The target is a redoxin family protein from Bacteroidales: MRKSLLLVVTTLLLATTSCASKTSKKESLSTNTQETPMSIANPSNPDAIPATIVPISTELNGHDAFDSLKKKYRGKVVLIDFWATWCPPCRAAMKEVDLIKTELQKKGAVFVYITGETSPEAEWKNALQIISGDHYRLTDKQWSELGGELNMAGIPAYMLLNKDGSVAFSNITQGGYPGNSLLQNLIETALTK

The starting design is a 63-residue minibinder: VRIVRDVYFYLPDVGTVFQVEAIVDDDDDDDASSRTLHLRDVADGKRYSYDLKRRKLTLTDAN

Folding the sequences together gives this model.
Amino acid sequence: MRKSLLLVVTTLLLATTSCASKTSKKESLSTNTQETPMSIANPSNPDAIPATIVPISTELNGHDAFDSLKKKYRGKVVLIDFWATWCPPCRAAMKEVDLIKTELQKKGAVFVYITGETSPEAEWKNALQIISGDHYRLTDKQWSELGGELNMAGIPAYMLLNKDGSVAFSNITQGGYPGNSLLQNLIETALTK
Amino acid sequence: VRIVRDVYFYLPDVGTVFQVEAIVDDDDDDDASSRTLHLRDVADGKRYSYDLKRRKLTLTDAN
């Protein structure tokens, strides 16, 4: 019987092979700005609260993406606005909300804007210059999954979160801009809890 | 039947933007998952019914 298979761990490997000199294919493979929020100043009003692009993993499904977003804001009152750059009533509503937004932000309310890939990235980044708050751009897959989970009837649509993450208000199943009087009252009430 | 204005709905699977014209709930008034959207394709004006629960789009009439 021949047993010869334990032969061969020759420690003759004195040559340190630096496979590390294998140039990586692309410098573009490094993770970049997706891990760091980016602030965008309003050039027409440099003193305005900036827009912040908040990275979110594109590998999360729609449920987990939204869940991670909500967890980020625990302890804060958050108004979530679902919109798109091609949605005229979404943009019109933002102009109305601007009339109350700065005061509410000073009181501690956070304004979160969620769009999808149907908003072209260049148009989206251009629009953000005048939309203070935190901005998320979901993939089409994430948008579809979340919209299905929430039974979203269309945009604009709004969800208000209490400091504990519970829902204070939602019109996601109806859509539409609910008006500043209602939004201001709901946000101020949530802030007092 | 609720008539709706200024609301838009996008279906990625179809790649189409719709204007929502009405929302129709079931008789049970408490089950949002049983609702139907009356949609108009913004590009060609054709009208559809969309069952939110079944995610089923049905051409209803171009009129």

The site is mostly loop, comprising target Trp86, Thr118, Asn151 to Pro156 and Thr173 to Gly176, bordered by helical residues at Pro89 and between Asp140 and Ser144. The binder's first strand lies along it, with a main-chain hydrogen bond from binder Tyr8 to target Ile155. Throughout, residues numbered 86 and above are the target's, and the rest are the binder's. All structures and outcomes are inferred from computation, not measured.

The first mutant is Asp6Gly + Val7Leu + Phe9Trp + Val17Ile. Asp6 rests on target Pro89, Val7 on Gly154 and Gly175, Phe9 on Ala153 and Gly154, and Val17 on Trp86. With these substitutions, the complex is predicted to be less stable. No reliable pose emerges. Larger side chains may fit poorly against the glycines, but no single change can be blamed.

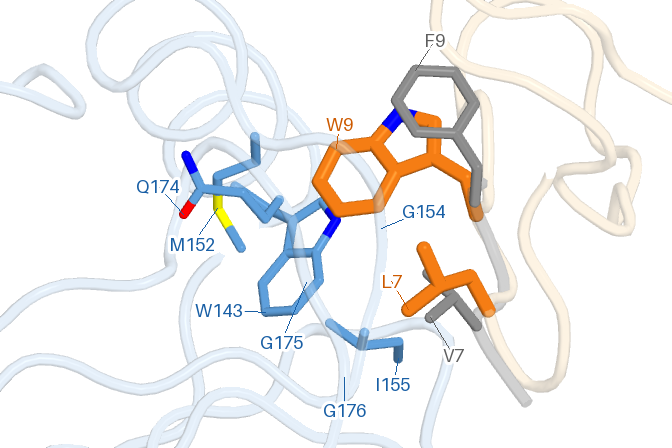
Val7Leu and Phe9Trp near target Trp143, Gly154 and Gly175, with old side chains gray, new ones orange and target residues blue. In every panel, a dashed line is a polar contact in that particular model; the discussion ignores those that don't recur across predictions.

Val7Trp + Phe9Val + Val20Phe + Leu52Gln alters the same two first-strand positions, along with Val20, which grazes target Ala153, and Leu52, which grazes Asn151 and Met152. The computed effect on binding is unfavorable. Again the binder cannot be placed with confidence, so the contacts offer no explanation.

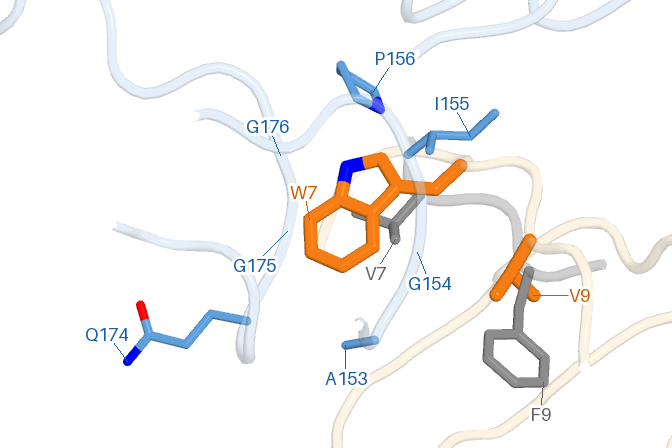
Val7Trp and Phe9Val beside target Ala153, Gly154 and Gly175.

In Ile23Tyr + Arg55Asn, the second-strand isoleucine lies against target Gln174, and the fifth-strand arginine just reaches Gly148. The pair makes for an essentially unchanged binder in the prediction and is not kept. Tyr23 still meets Gln174, while Asn55 has no steady partner, suggesting that Arg55 contributes little.

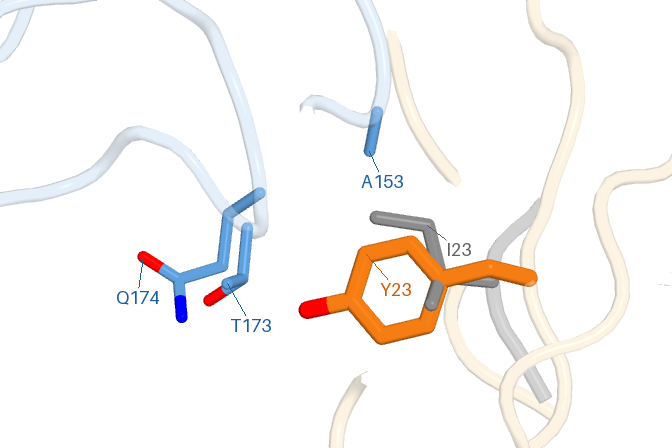
Ile23Tyr with target Ala153, Thr173 and Gln174.

Ile23Lys puts a charge at that same contact with Gln174. Incorporating it is expected to reduce affinity, and the pose becomes uncertain. Since tyrosine appears tolerated, this position probably prefers an uncharged side chain with a broad nonpolar surface.

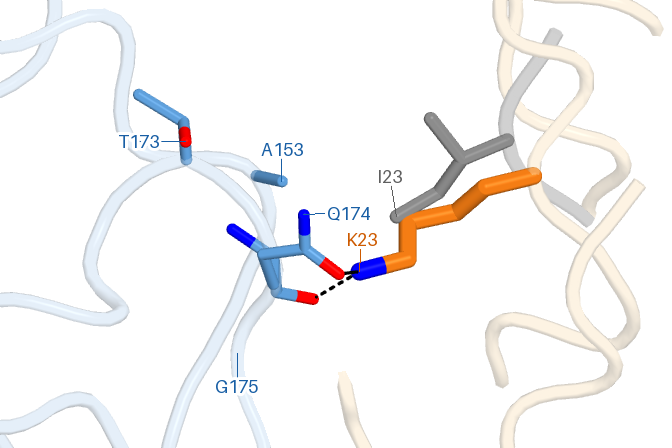
Ile23Lys with target Ala153, Gln174 and Gly175.

Asp6Gly + Val7Leu + Ser34Asn + Arg35Glu revisits the contacts with Pro89 and the glycines and changes a binder loop, where Ser34 has no steady partner and Arg35 lies against target Thr173, hydrogen-bonding to its backbone. Predicted binding moves downward, with no dependable pose. Asp6Gly and Val7Leu have now appeared in two losing mutants, which casts suspicion on them without isolating either.

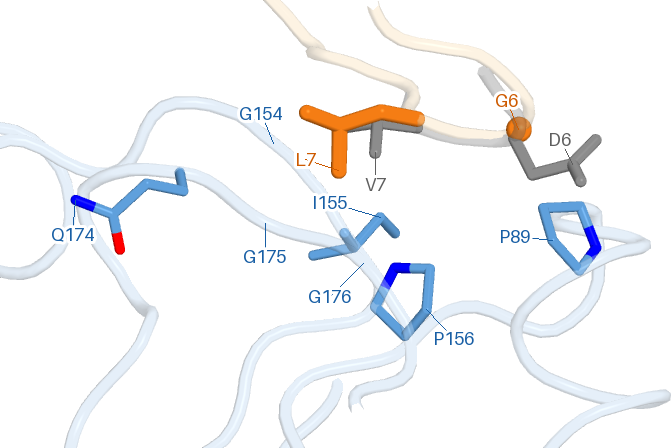
Val7Leu and Asp6Gly, laid onto the earlier design's pose, near target Pro89, Gly154 and Gly175.

Arg35Asn alone shortens and neutralizes the side chain that bonds to Thr173. Of the starting design and this mutant, the better predicted binder is the mutant, which becomes the running best. Asn35 only brushes Thr173, so the contacts do not explain the gain, though the arginine's hydrogen bond seems dispensable.

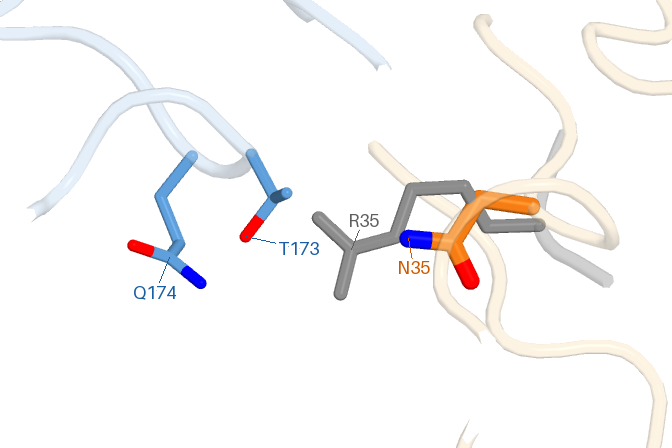
Arg35Asn beside target Thr173 and Gln174.

Pro12Arg + Val17Ile changes a loop proline resting on target Asp140 and a second-strand valine resting on Trp86. The modelled complex is far more stable, and both substitutions are carried forward. Arg12 forms a salt bridge with Asp140 and extends along Lys141 and Ser144, while Ile17 stays on Trp86. Binder Tyr10 now also contacts Asp140 and hydrogen-bonds to it. This network around the carboxylate plausibly supplies the gain, although the isoleucine may contribute.

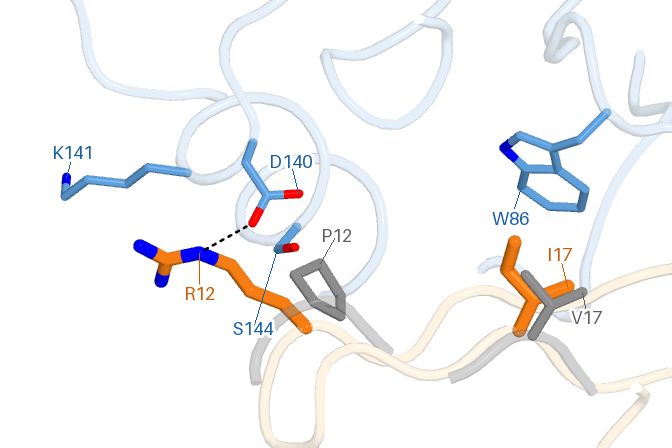
Pro12Arg and Val17Ile with target Trp86, Asp140, Lys141 and Ser144.

Next comes Arg2Tyr + Tyr8Phe + Ser33Pro + Leu37Val. Arg2 contacts target Gln174, Tyr8 sits against Trp86 and Pro89, Ser33 skims Asn151, and third-strand Leu37 covers Ala153. The predicted effect is strongly unfavorable, and no pose is trustworthy. Phenylalanine could still make the main-chain bond to Ile155, so the cause may lie in side-chain packing or loop shape.

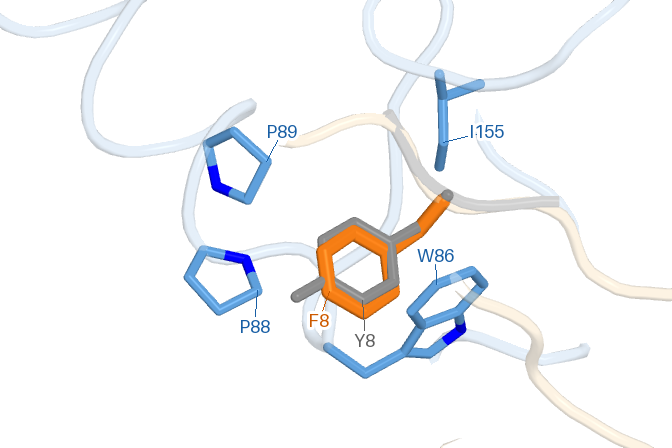
Tyr8Phe, laid onto the earlier design's pose, near target Trp86, Pro89 and Ile155.

Asp6Asn + Asp25Pro + Ala32Pro + Ser33Ala is confined to binder loops. Asp6 meets target Pro89, Asp25 has no steady contact, Ala32 meets Thr173, and Ser33 skims Asn151. Together these make for a better predicted binder and a new running best. The contacts are essentially unchanged. The prolines may stiffen the loops, or removing two negative charges may help.

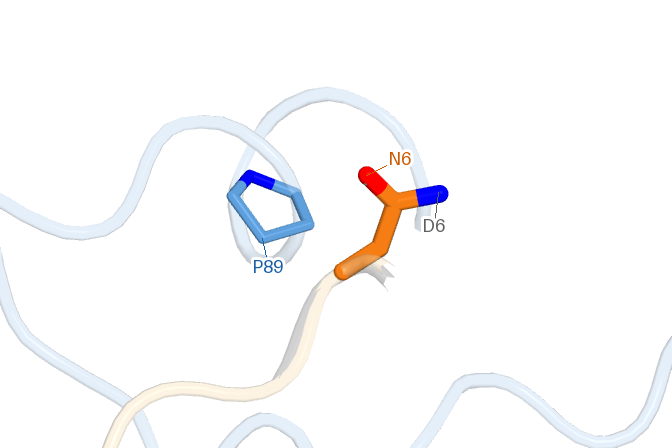
Asp6Asn next to target Pro89.

Ala33Gly removes a methyl group from a residue in glancing contact with target Asn151. It is not expected to alter affinity appreciably, so alanine stays. Glycine makes the same marginal contact, suggesting that the methyl matters little.

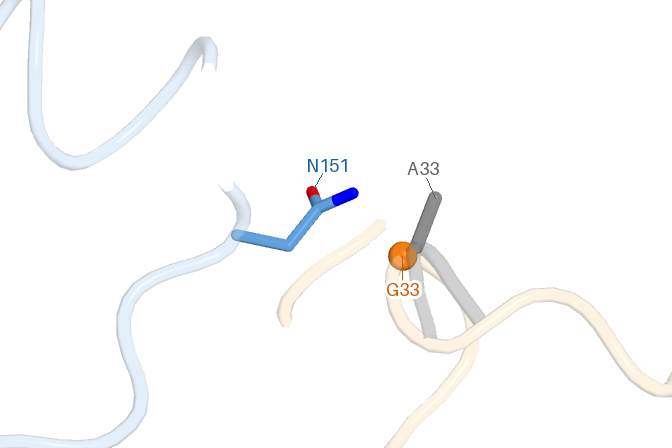
Ala33Gly next to target Asn151.

Tyr8Phe + Tyr10Lys replaces both first-strand tyrosines, Tyr8 against target Trp86 and Pro89, and Tyr10 against Trp86, Thr118 and Asp140. Computed binding falls sharply. Phe8 retains Pro89 and the main-chain bond but loses Trp86, and Lys10 retains Trp86 and Thr118 but loses Asp140. Arg12 gives up its salt bridge and Ser144, and Phe9 leaves Gly154, although Pro32 gains Asn151. One or both tyrosines probably help position their neighbors.

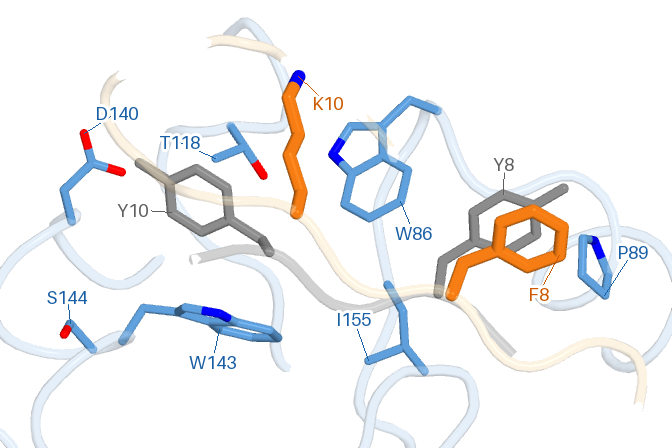
Tyr8Phe and Tyr10Lys among target Trp86, Pro89, Thr118 and Asp140.

Arg2Lys + Tyr10Gln changes the arginine on target Gln174 and the tyrosine that hydrogen-bonds to Asp140. Between this mutant and the running best, the prediction favors the running best by a wide margin. Lys2 has no steady contact. Gln10 still meets Trp86 and Thr118, even hydrogen-bonding to the latter, but misses Asp140, and the Arg12 salt bridge again disappears. Tyrosine's rigid reach may support that bridge, though Arg2Lys could share the blame.

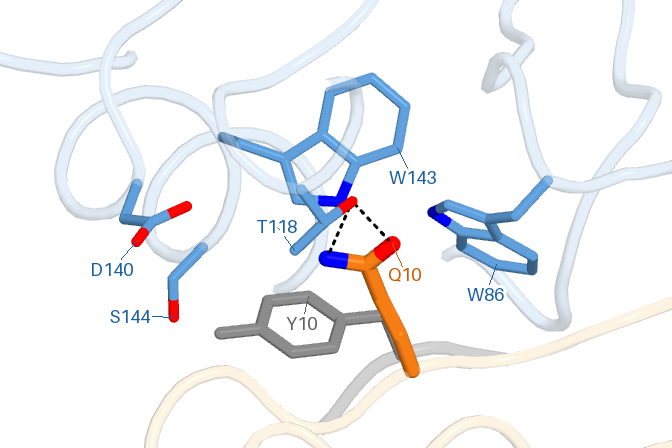
Tyr10Gln with target Trp86, Thr118 and Asp140.

Val7Thr + Tyr10Gln pairs the same tyrosine replacement with a polar counterpart of the valine over target Gly154 and Gly175. The complex is predicted to be much less stable, and the binder has no convincing placement. Losing Tyr10 probably hurts, and a hydroxyl at position 7 may be costly to bury.

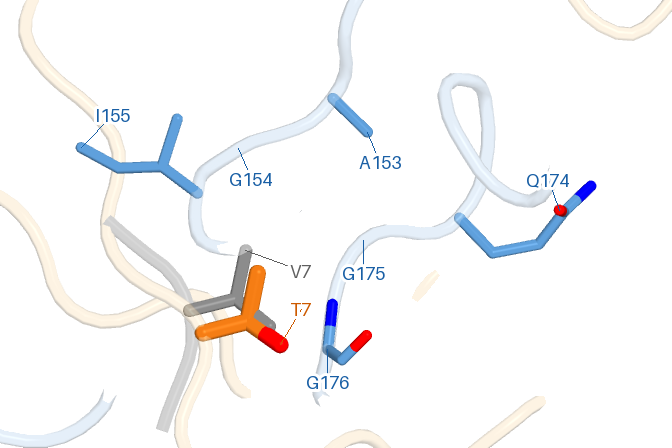
Val7Thr beside target Gly154 and Gly175.

Arg12Glu reverses the charge of the residue bridging to target Asp140 and touching Lys141 and Ser144. Its modelled effect on binding is severely unfavorable. Glu12 hydrogen-bonds to Ser144 but places its carboxylate close to Asp140, and Tyr10 loses Asp140 altogether. Repulsion in place of attraction is the likely cause, making this the clearest evidence that charge matters here.

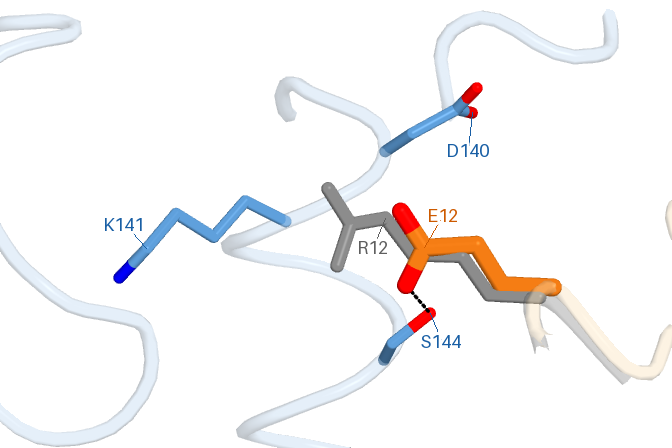
Arg12Glu with target Asp140, Lys141 and Ser144.

In Arg2Glu + Asn35Phe, the arginine lies on target Gln174 and the asparagine brushes Thr173. The pair makes for a far worse predicted binder. Glu2 scarcely reaches Gln174, Phe35 finds no steady partner, and Pro32 comes off Thr173. This edge of the interface seems to loosen, through either substitution or both.

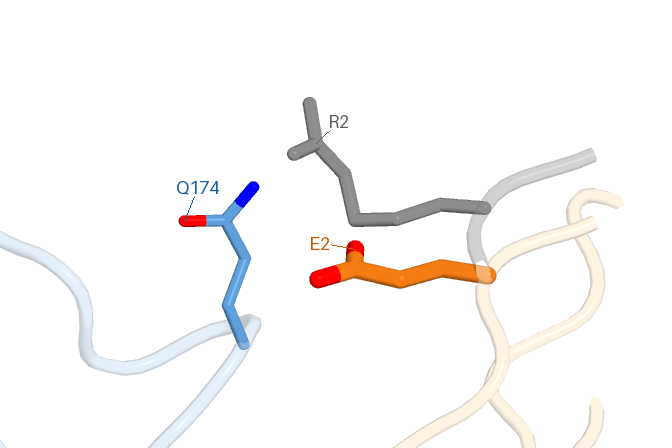
Arg2Glu next to target Gln174.

Tyr10Trp + Arg12Tyr + Ala33Phe + Leu37Phe puts new aromatic side chains at both partners of target Asp140, at the light contact with Asn151, and over Ala153. Incorporating them is expected to reduce affinity greatly. There is no reliable pose to read, but tyrosine cannot replace the salt bridge, and the added bulk may crowd the interface.

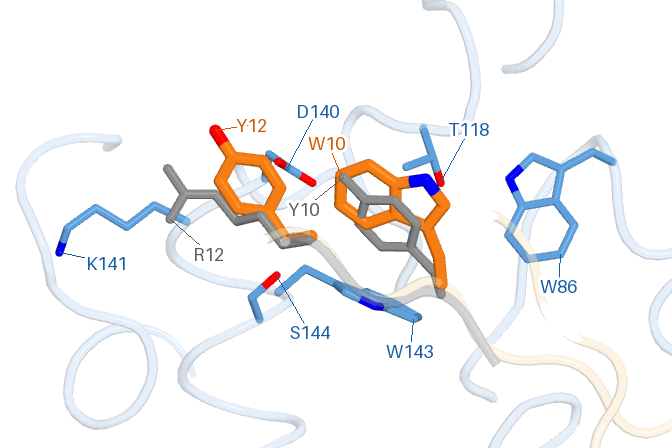
Tyr10Trp and Arg12Tyr, laid onto the earlier design's pose, near target Trp86, Thr118 and Asp140.

The best design overall, predicted to bind far better than the start, carries Asp6Asn + Pro12Arg + Val17Ile + Asp25Pro + Ala32Pro + Ser33Ala + Arg35Asn: VRIVRNVYFYLRDVGTIFQVEAIVPDDDDDDPASNTLHLRDVADGKRYSYDLKRRKLTLTDAN

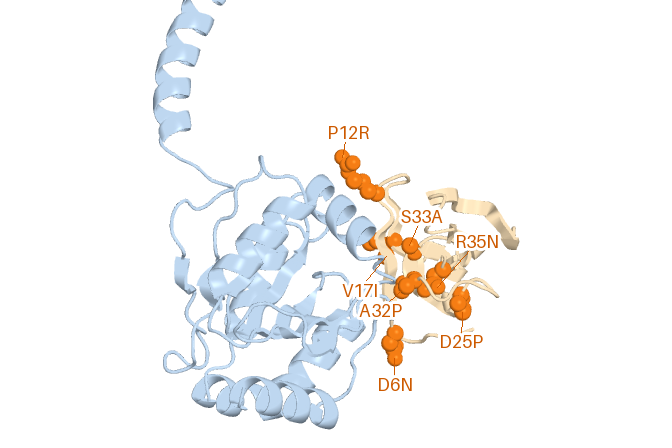
The whole final complex, with the target pale blue, the binder pale orange and side chains that differ from the start as orange spheres.

For this target, the predictions favor a binder strand that bonds to the backbone of Ile155, with a compact nonpolar Val7 over Gly154 and Gly175, Phe9 on Gly154, and Tyr8 against Trp86 and Pro89. Tyr10 and an aliphatic residue at position 17 add further cover for Trp86. The best-supported preference is at target Asp140, which is well served by a hydrogen bond from Tyr10 and a salt bridge from Arg12.

Around that core, the predictions favor Arg2 and an uncharged, largely nonpolar residue 23 at target Gln174, and asparagine over arginine at position 35. Pro32 on Thr173 and Leu37 on Ala153 belong to the favored design, though neither is tested alone. The predictions argue directly against an acid at position 12 or lysine at 23 and, from combined substitutions only, against replacing Tyr8 or Tyr10 or enlarging Val7.